# Side-chain choices in a minibinder for an SCP2 domain

A protein surface that mixes hydrocarbon with charge poses a double problem: a binder must cover the greasy patches without leaving polar groups buried and unpaired. The target here, an SCP2 domain-containing protein from Actinomycetota, presented such a surface across helices, strands and loops. The structures and binding effects described were predicted by a model, and none was measured.

Target sequence: MPQFLSPQWLTALNQAATQHPGLDDHQKPLTVGYRITDGPHWCIAFTPGAVQVLTDPTPDQDVWFITDRHTASQMAAGTLDPLAAIIDGSMTLGGDPRRLTENQAVADQLSSLLADVPQD

Starting binder, 93 residues: DDEDEEEESELLRRLRRYFNQGNWFGIIIIITIIVYNEIDKYFEGKDPEDEEELEKEMNEYFKEILKEIYEYLKKNGPEATIVYIYRKYIKDN

A model of the two together, with the target as the first chain:
């Protein structure tokens, strides 16, 4: 099993992402960013027919989460609710979250993708 | 009147599903949608000339609502919280 937040973990995340259907042909592309302040940055790009994890990125991000390794590990382990992390400031939500309202399928695919990534 | 509940909204159905699944990011996304609809109402007609200050107020208000909902969730559980969100942020506005 790849170590959480390692390059191999991000490769596994992208492999999982390609199994998702992405957007319908009529929907605008949407990019969700993840920024680990003492670790990797990546984004998940949703386009018609595709979902990709991008790690060499400067694409425009529509909405993003900023946190650190400790907080991300707690959330991945199930010992910290992401809602609590936003409330206490250990995770920040940025960009335009209303872009998520335009695309219910993104919420479902994003949540499924993050839940399926293996961890120690 | 306060107990006269209309047909369950699509957002409420999705929120209930995500709670049942333990899908915390789905929960955050739906609550964000609900809260940003409330923020739009609260700031309707506000002067947009100082967009930076408006954004700070919106972010502070957003955090206040999230804290209220999370504290309610810890005390009362997910089903009661869904009803609470509906009554306070959807039905009465």
């Amino acid at each position: 099993m790849p170590q959480f937040l390692s390059p191999q973990w991000l490769t596994a995340l992208n492999q999982a992402a390609t199994q998702h259907p992405g957007l319908d042909d009529h929907q605008k592309p949407l990019t969700v960013g993840y920024r680990i302040t003492d670790g990797p940055h990546w984004c998940i790009a949703f386009t018609p027919g595709a979902v990709q994890v991008l790690t060499d990125p400067t694409p425009d991000q529509d909405v993003w989460f900023i946190t650190d390794r400790h907080t991300a590990s707690q959330m991945a382990a199930g010992t910290l609710d992401p809602l609590a992390a936003i409330i206490d400031g250990s995770m920040t939500l940025g960009g335009d979250p209303r872009r998520l309202t335009e695309n219910q399928a993104v919420a479902d695919q994003l949540s499924s993708l993050l839940a399926d990534v293996p961890q120690d | 009147d306060d107990e006269d509940e209309e047909e369950e909204s699509e957002l409420l159905r999705r929120l209930r599903r995500y709670f049942n699944q333990g899908n915390w990011f789905g929960i955050i996304i739906i609550i964000t949608i609900i809260v940003y609809n409330e923020i739009d109402k609260y700031f309707e007609g506000k002067d947009p000339e100082d967009e930076e200050e408006l954004e700070k107020e919106m972010n502070e208000y957003f955090k206040e609502i999230l804290k209220e909902i999370y504290e309610y969730l810890k005390k009362n559980g997910p089903e009661a919280t869904i009803v609470y969100i509906y009554r306070k942020y959807i039905k009465d506005n």

The binder began with helix 1 beside target Q104 and D108, helix 2 running from target P82 to R98, and helix 3 against target L83, I87 and L93. Each round introduced substitutions into the template, meaning the best design so far, and was judged against it.

## Round 1

F25V+G26N+Y70L decreased predicted affinity. In the template, F25 had touched target L114, the G26 backbone had hydrogen-bonded to target S111, and Y70 had covered target D81, L83, A84 and I87. Replacing two aromatic rings may have cost coverage, but the variant had no reliable binding geometry to examine.

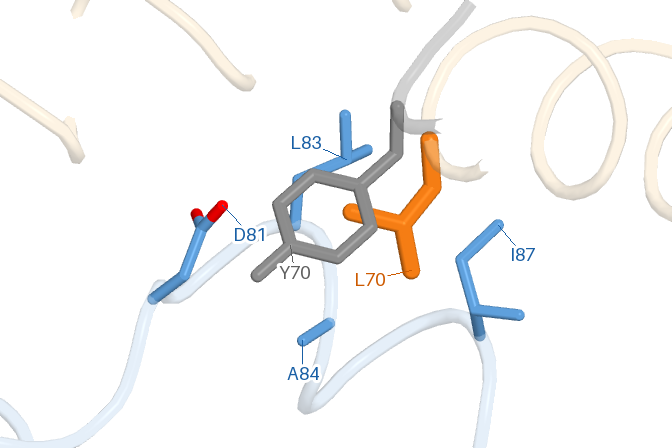
Binder Y70L beside target D81, L83, A84 and I87, with the old side chain gray, the new one orange and target residues blue. Each close-up shows one of several predicted models, with close polar atoms joined by dashes; the text goes by what most predictions agree on, which may be fewer bonds.

## Round 2

Predicted affinity also decreased with N23S+L66F. Loop residue N23 had grazed target S111, while L66 in helix 3 had rested against target I86 and I87. A rigid ring might have crowded those isoleucines, although the uncertain model could not separate the two substitutions.

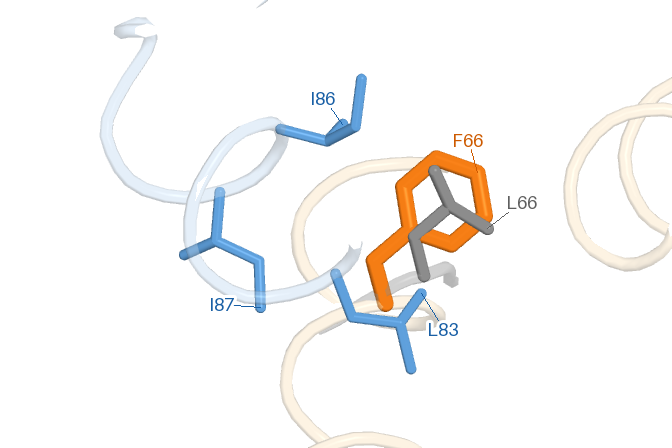
Binder L66F with target L83, I86 and I87.

## Round 3

L66T increased predicted affinity and became the template. Threonine kept target I86 and I87 and added L83. Elsewhere, binder I27 reached target L83, and binder F25 reached target F65 and L110. The shorter, branched side chain probably let the helices settle closer to the target.

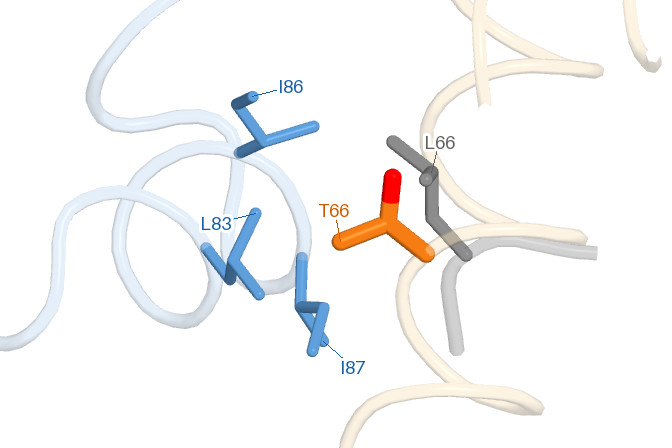
Binder L66T with target L83, I86 and I87.

## Round 4

E55I+Y70M brought a large decrease in predicted affinity, and the binder could no longer be placed with confidence. In helix 3, E55 had only skimmed target L93 and G94, whereas Y70 had covered the patch around target L83. Flexible methionine may have been a poor replacement for a flat ring.

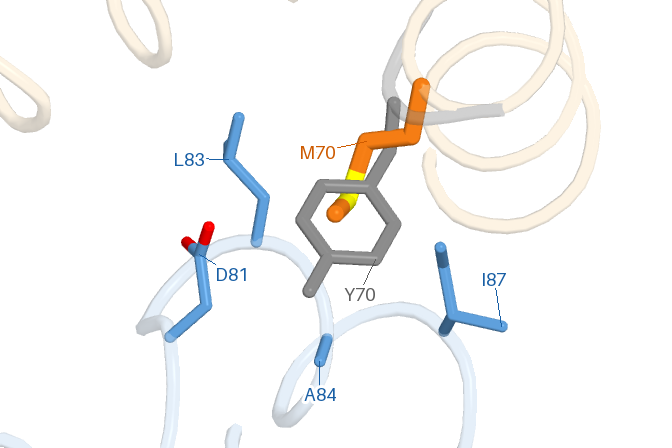
Binder Y70M with target D81, L83, A84 and I87.

## Round 5

With G26K+Y70M+E71D, predicted affinity decreased sharply, again without a dependable structure. Neither G26 nor E71 had held a steady target contact in the template. Of the three, only Y70M removed established packing, making it a suspect, though not an isolated cause.

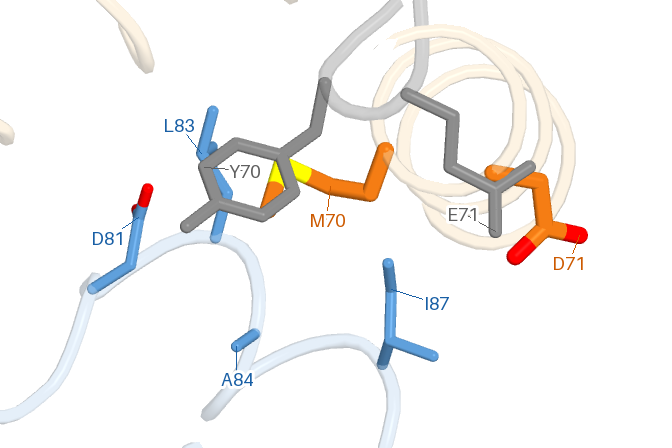
Binder Y70M+E71D near target D81, L83, A84 and I87.

## Round 6

W24P+M58F increased predicted affinity, and both substitutions entered the template. Proline, often tolerated at the start of a helix, kept tryptophan's contact with target P82. F58 in helix 3 met target L93 and P97 as methionine had, perhaps with a firmer face. Binder I28 gained target L83, while binder R14 lost a salt bridge to target D108. Neither substitution could be credited alone.

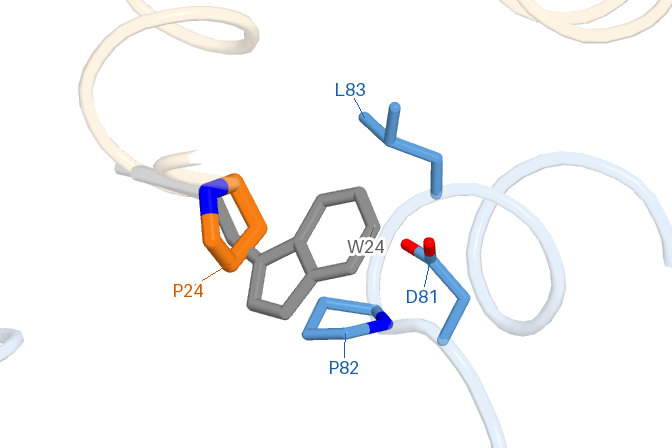
Binder W24P with target D81, P82 and L83.

## Round 7

A large decrease in predicted affinity followed I31A+T32N+I33L, all in helix 2. I31 had brushed target L83, T32 had met target P97 and T101, and I33 had also met T101. Asparagine's amide may have suited this largely nonpolar patch poorly, but no trustworthy arrangement emerged to check that.

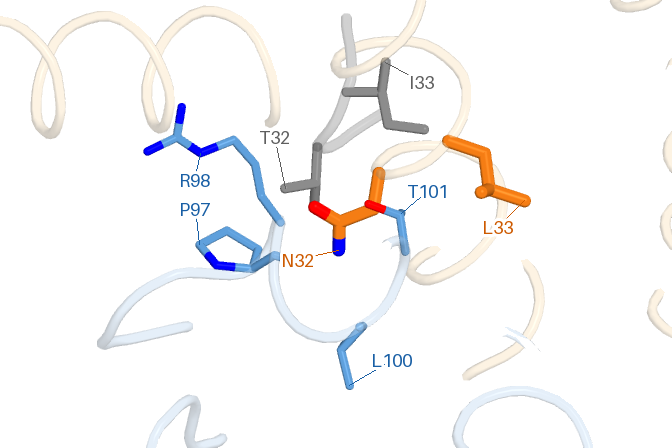
Binder T32N+I33L near target P97, R98, L100 and T101.

## Round 8

F25I+I29L+Y70N decreased predicted affinity greatly. Position 25 exchanged target F65, S111 and L114 for L110, and position 29 exchanged target T101 for L100 while keeping A107. N70 retained target L83 and I87 but lost D81 and A84, and binder I28 lost target L83. The smaller replacements for both rings plausibly left too much surface uncovered.

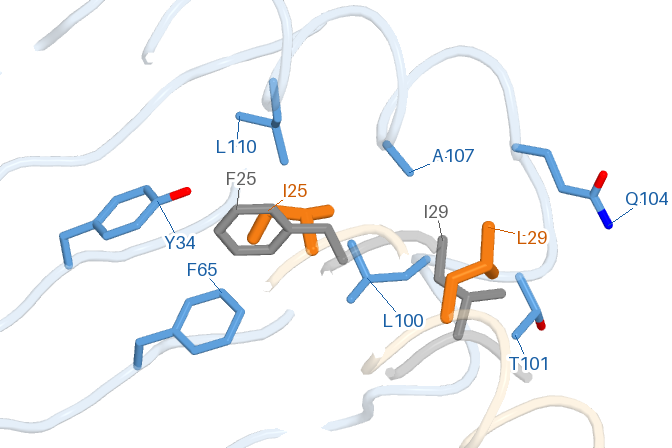
Binder F25I+I29L with target residues including F65, L100, T101, A107 and L110.

## Round 9

Predicted affinity decreased steeply with N59L+Y70I, and the binder's position became uncertain. N59 in helix 3 had lain just within reach of target L93. Every variant lacking Y70 had now fared worse, suggesting that its ring mattered, although each had carried other substitutions.

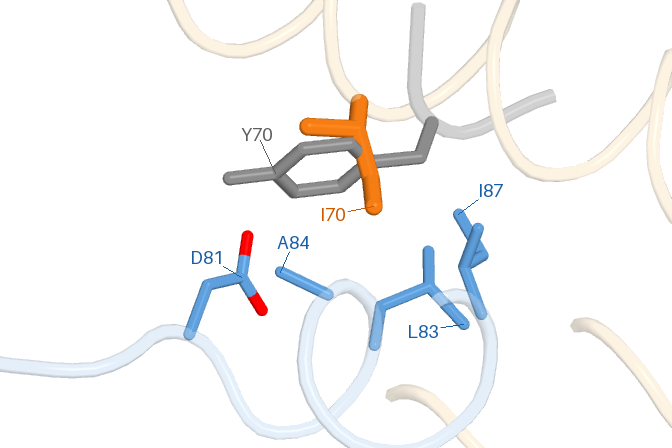
Binder Y70I with target D81, L83, A84 and I87.

## Round 10

Y18H+F62L left predicted affinity essentially unchanged, so the template stood. In helix 1, H18 gave up target A107 and only grazed Q104. In helix 3, L62 kept target I86 but lost L93. New contacts may have compensated: binder R14 hydrogen-bonded to target Q104, and binder F25 reached target P82.

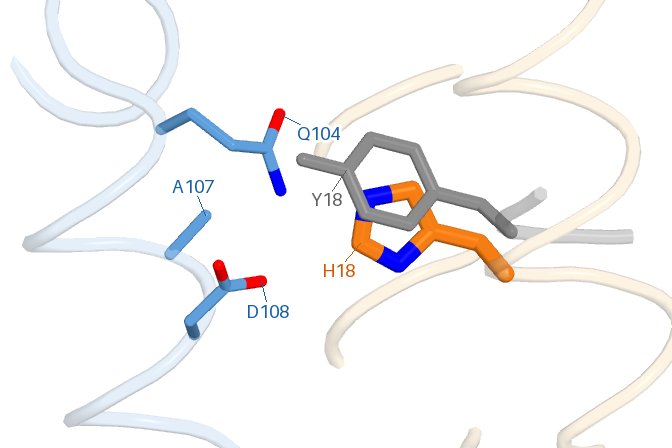
Binder Y18H near target Q104, A107 and D108.

## Round 11

G26F+T66S caused a large decrease in predicted affinity. Serine lacked the threonine methyl group that could nestle among target L83, I86 and I87, while phenylalanine added bulk where glycine had made no steady contact. Without a credible model of the complex, either explanation remained possible.

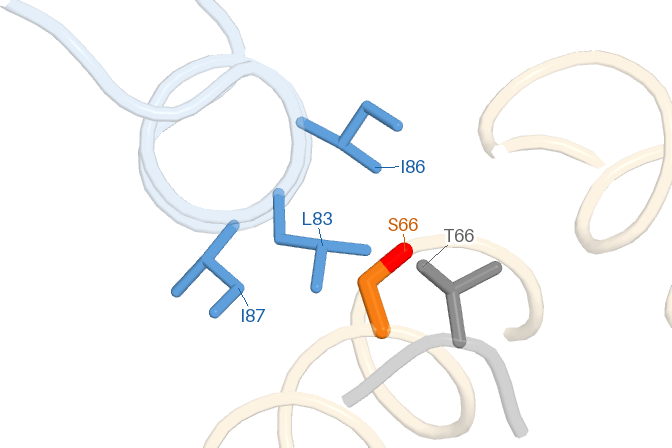
Binder T66S with target L83, I86 and I87.

## Round 12

For R14S+F58S+K63Q, predicted affinity decreased strongly. S14 retained only a faint touch on target Q104, S58 lost target L93 and P97, and binder I28 lost target L83. Q63 replaced lysine's packing against target I87 with hydrogen bonding to the backbone of I86 and I87, apparently too little to repay the lost nonpolar contact.

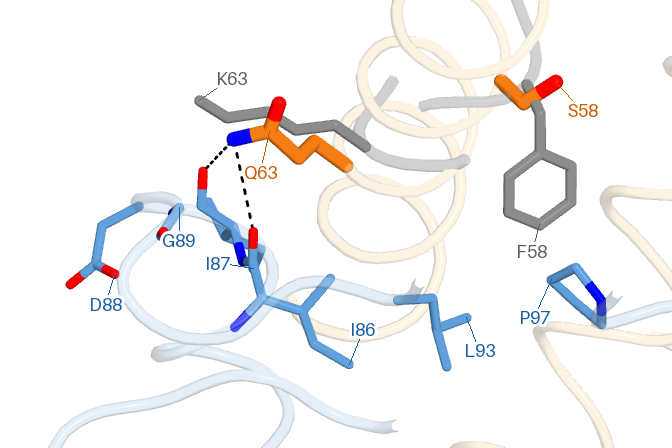
Binder K63Q+F58S near target I86, I87, L93 and P97.

## Round 13

E55I alone increased predicted affinity and was carried forward. Glutamate had made no steady contact, but isoleucine covered target L93, G94 and P97, an uncharged patch suited to hydrocarbon. Binder N59 gained contact with target T92 and a hydrogen bond to the L93 backbone. Binder N23 hydrogen-bonded to target S111, though binder Y70 lost target A84. This result pointed to Y70M as the likely liability in round 4.

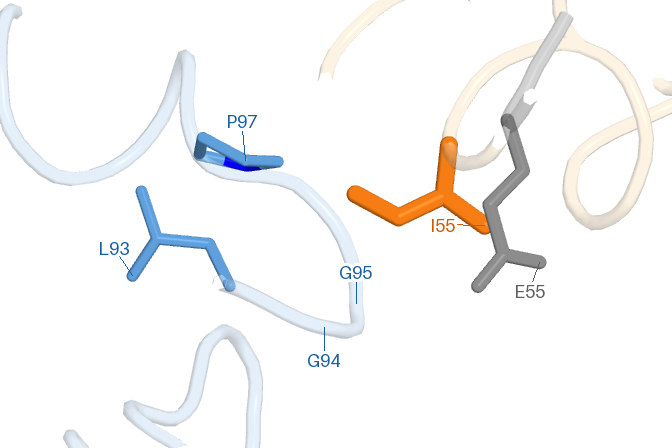
Binder E55I with target L93, G94, G95 and P97.

## Round 14

Predicted affinity increased with E8K+G26K+T32I, and all three joined the template. Position 8 stayed clear of the target. K26 laid its chain along target A107, D108 and S111 and formed a salt bridge with D108, so lysine itself was unlikely to explain round 5. I32, with hydrocarbon in place of a hydroxyl, added target L93 and L100 to P97 and T101. Binder R17 also hydrogen-bonded to target Q104, and binder D40 paired with target R98. The gain could not be divided among the substitutions.

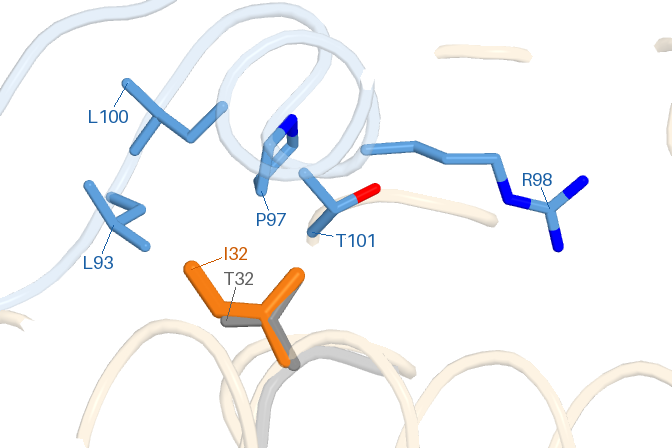
Binder T32I with target L93, P97, R98, L100 and T101.

## Round 15

I28L made no appreciable difference to predicted affinity and was not kept. Isoleucine in helix 2 had sat against target L83 and I86, while leucine touched these and F65 only lightly. Binder P24 gained target D81, perhaps offsetting the looser fit.

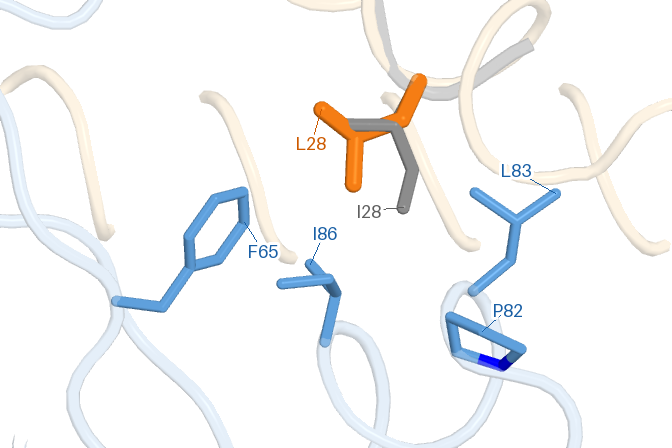
Binder I28L with target F65, P82, L83 and I86.

## Round 16

N59F decreased predicted affinity. Phenylalanine could not reproduce the amide's hydrogen bond to the target L93 backbone, lost T92, and found no steady contact of its own. Binder F25, I32 and I55 lost target S111, L100 and L93, respectively, although binder Y70 regained target A84. This stretch of strand appeared to need a polar partner.

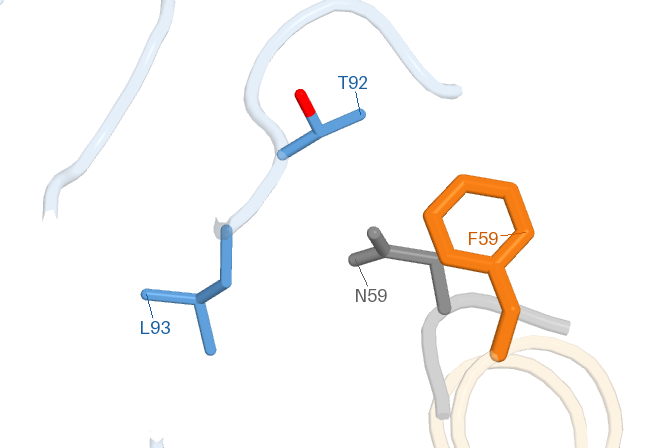
Binder N59F near target T92 and L93.

## Round 17

Predicted affinity held about level with I29L, and the template was retained. Leucine added target L100 to T101 and A107, but binder I32 lost L100 and binder F25 lost target F65. Binder Y18 hydrogen-bonded to target Q104. Packing seemed merely redistributed, which also made I29L an unlikely main cause in round 8.

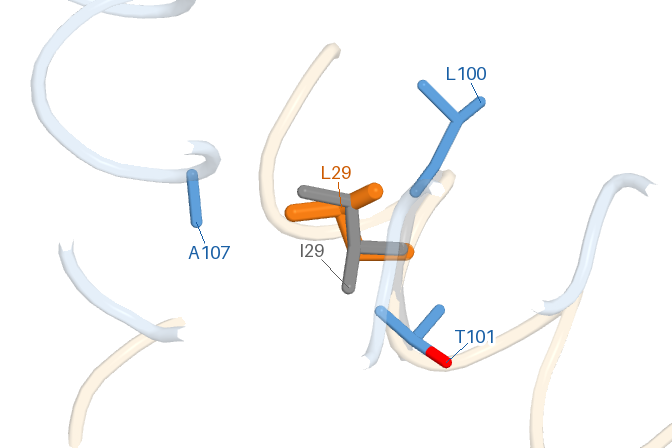
Binder I29L with target L100, T101 and A107.

## Round 18

N23D+P24W+I28L left predicted affinity about the same and was not adopted. D23 hydrogen-bonded to target S111, W24 added target L114 to P82, and L28 kept target I86 but lost L83. Binder Y18, F25 and Y70 gained target Q104, L100 and A84, respectively. The contacts did not explain why these additions brought no benefit.

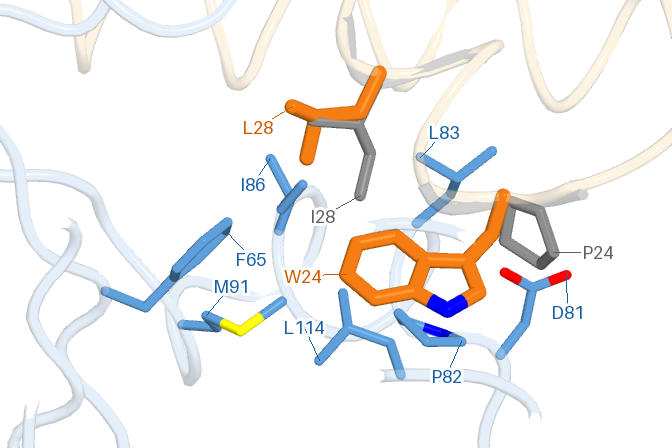
Binder P24W+I28L with target residues including P82, L83, I86 and L114.

## The final design and what the site favors

The best design, from round 14, carried E8K+W24P+G26K+T32I+E55I+M58F+L66T. Its predicted affinity was far higher than at the start, and its interface was modelled with confidence.

Final binder: DDEDEEEKSELLRRLRRYFNQGNPFKIIIIIIIIVYNEIDKYFEGKDPEDEEELIKEFNEYFKEITKEIYEYLKKNGPEATIVYIYRKYIKDN

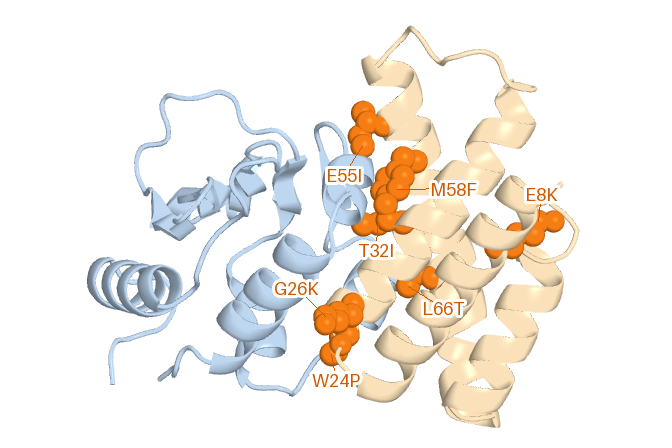
The final complex, with the target pale blue, the binder pale orange and side chains that differ from the start as orange spheres.

The predictions favored a continuous nonpolar face on binder helices 2 and 3. I32, I55 and F58 covered the region around target L93 and P97, F25 spanned target F65, L110 and L114, and compact T66 lay beside Y70 at target L83 and I87. Polar residues suited positions with a definite partner: binder N59 at the target L93 backbone, K26 at target D108, and D40 at target R98. Binder positions 28 and 29 accepted either isoleucine or leucine, and position 24 either proline or tryptophan.

The clearest thing to avoid was trading the hydrogen-bonding amide of N59 for a bulky ring. With less certainty, because the substitutions came in groups, the predictions also disfavored removing the rings at binder positions 25 and 70, placing small polar residues at 32 or 58, and using either phenylalanine or serine at 66.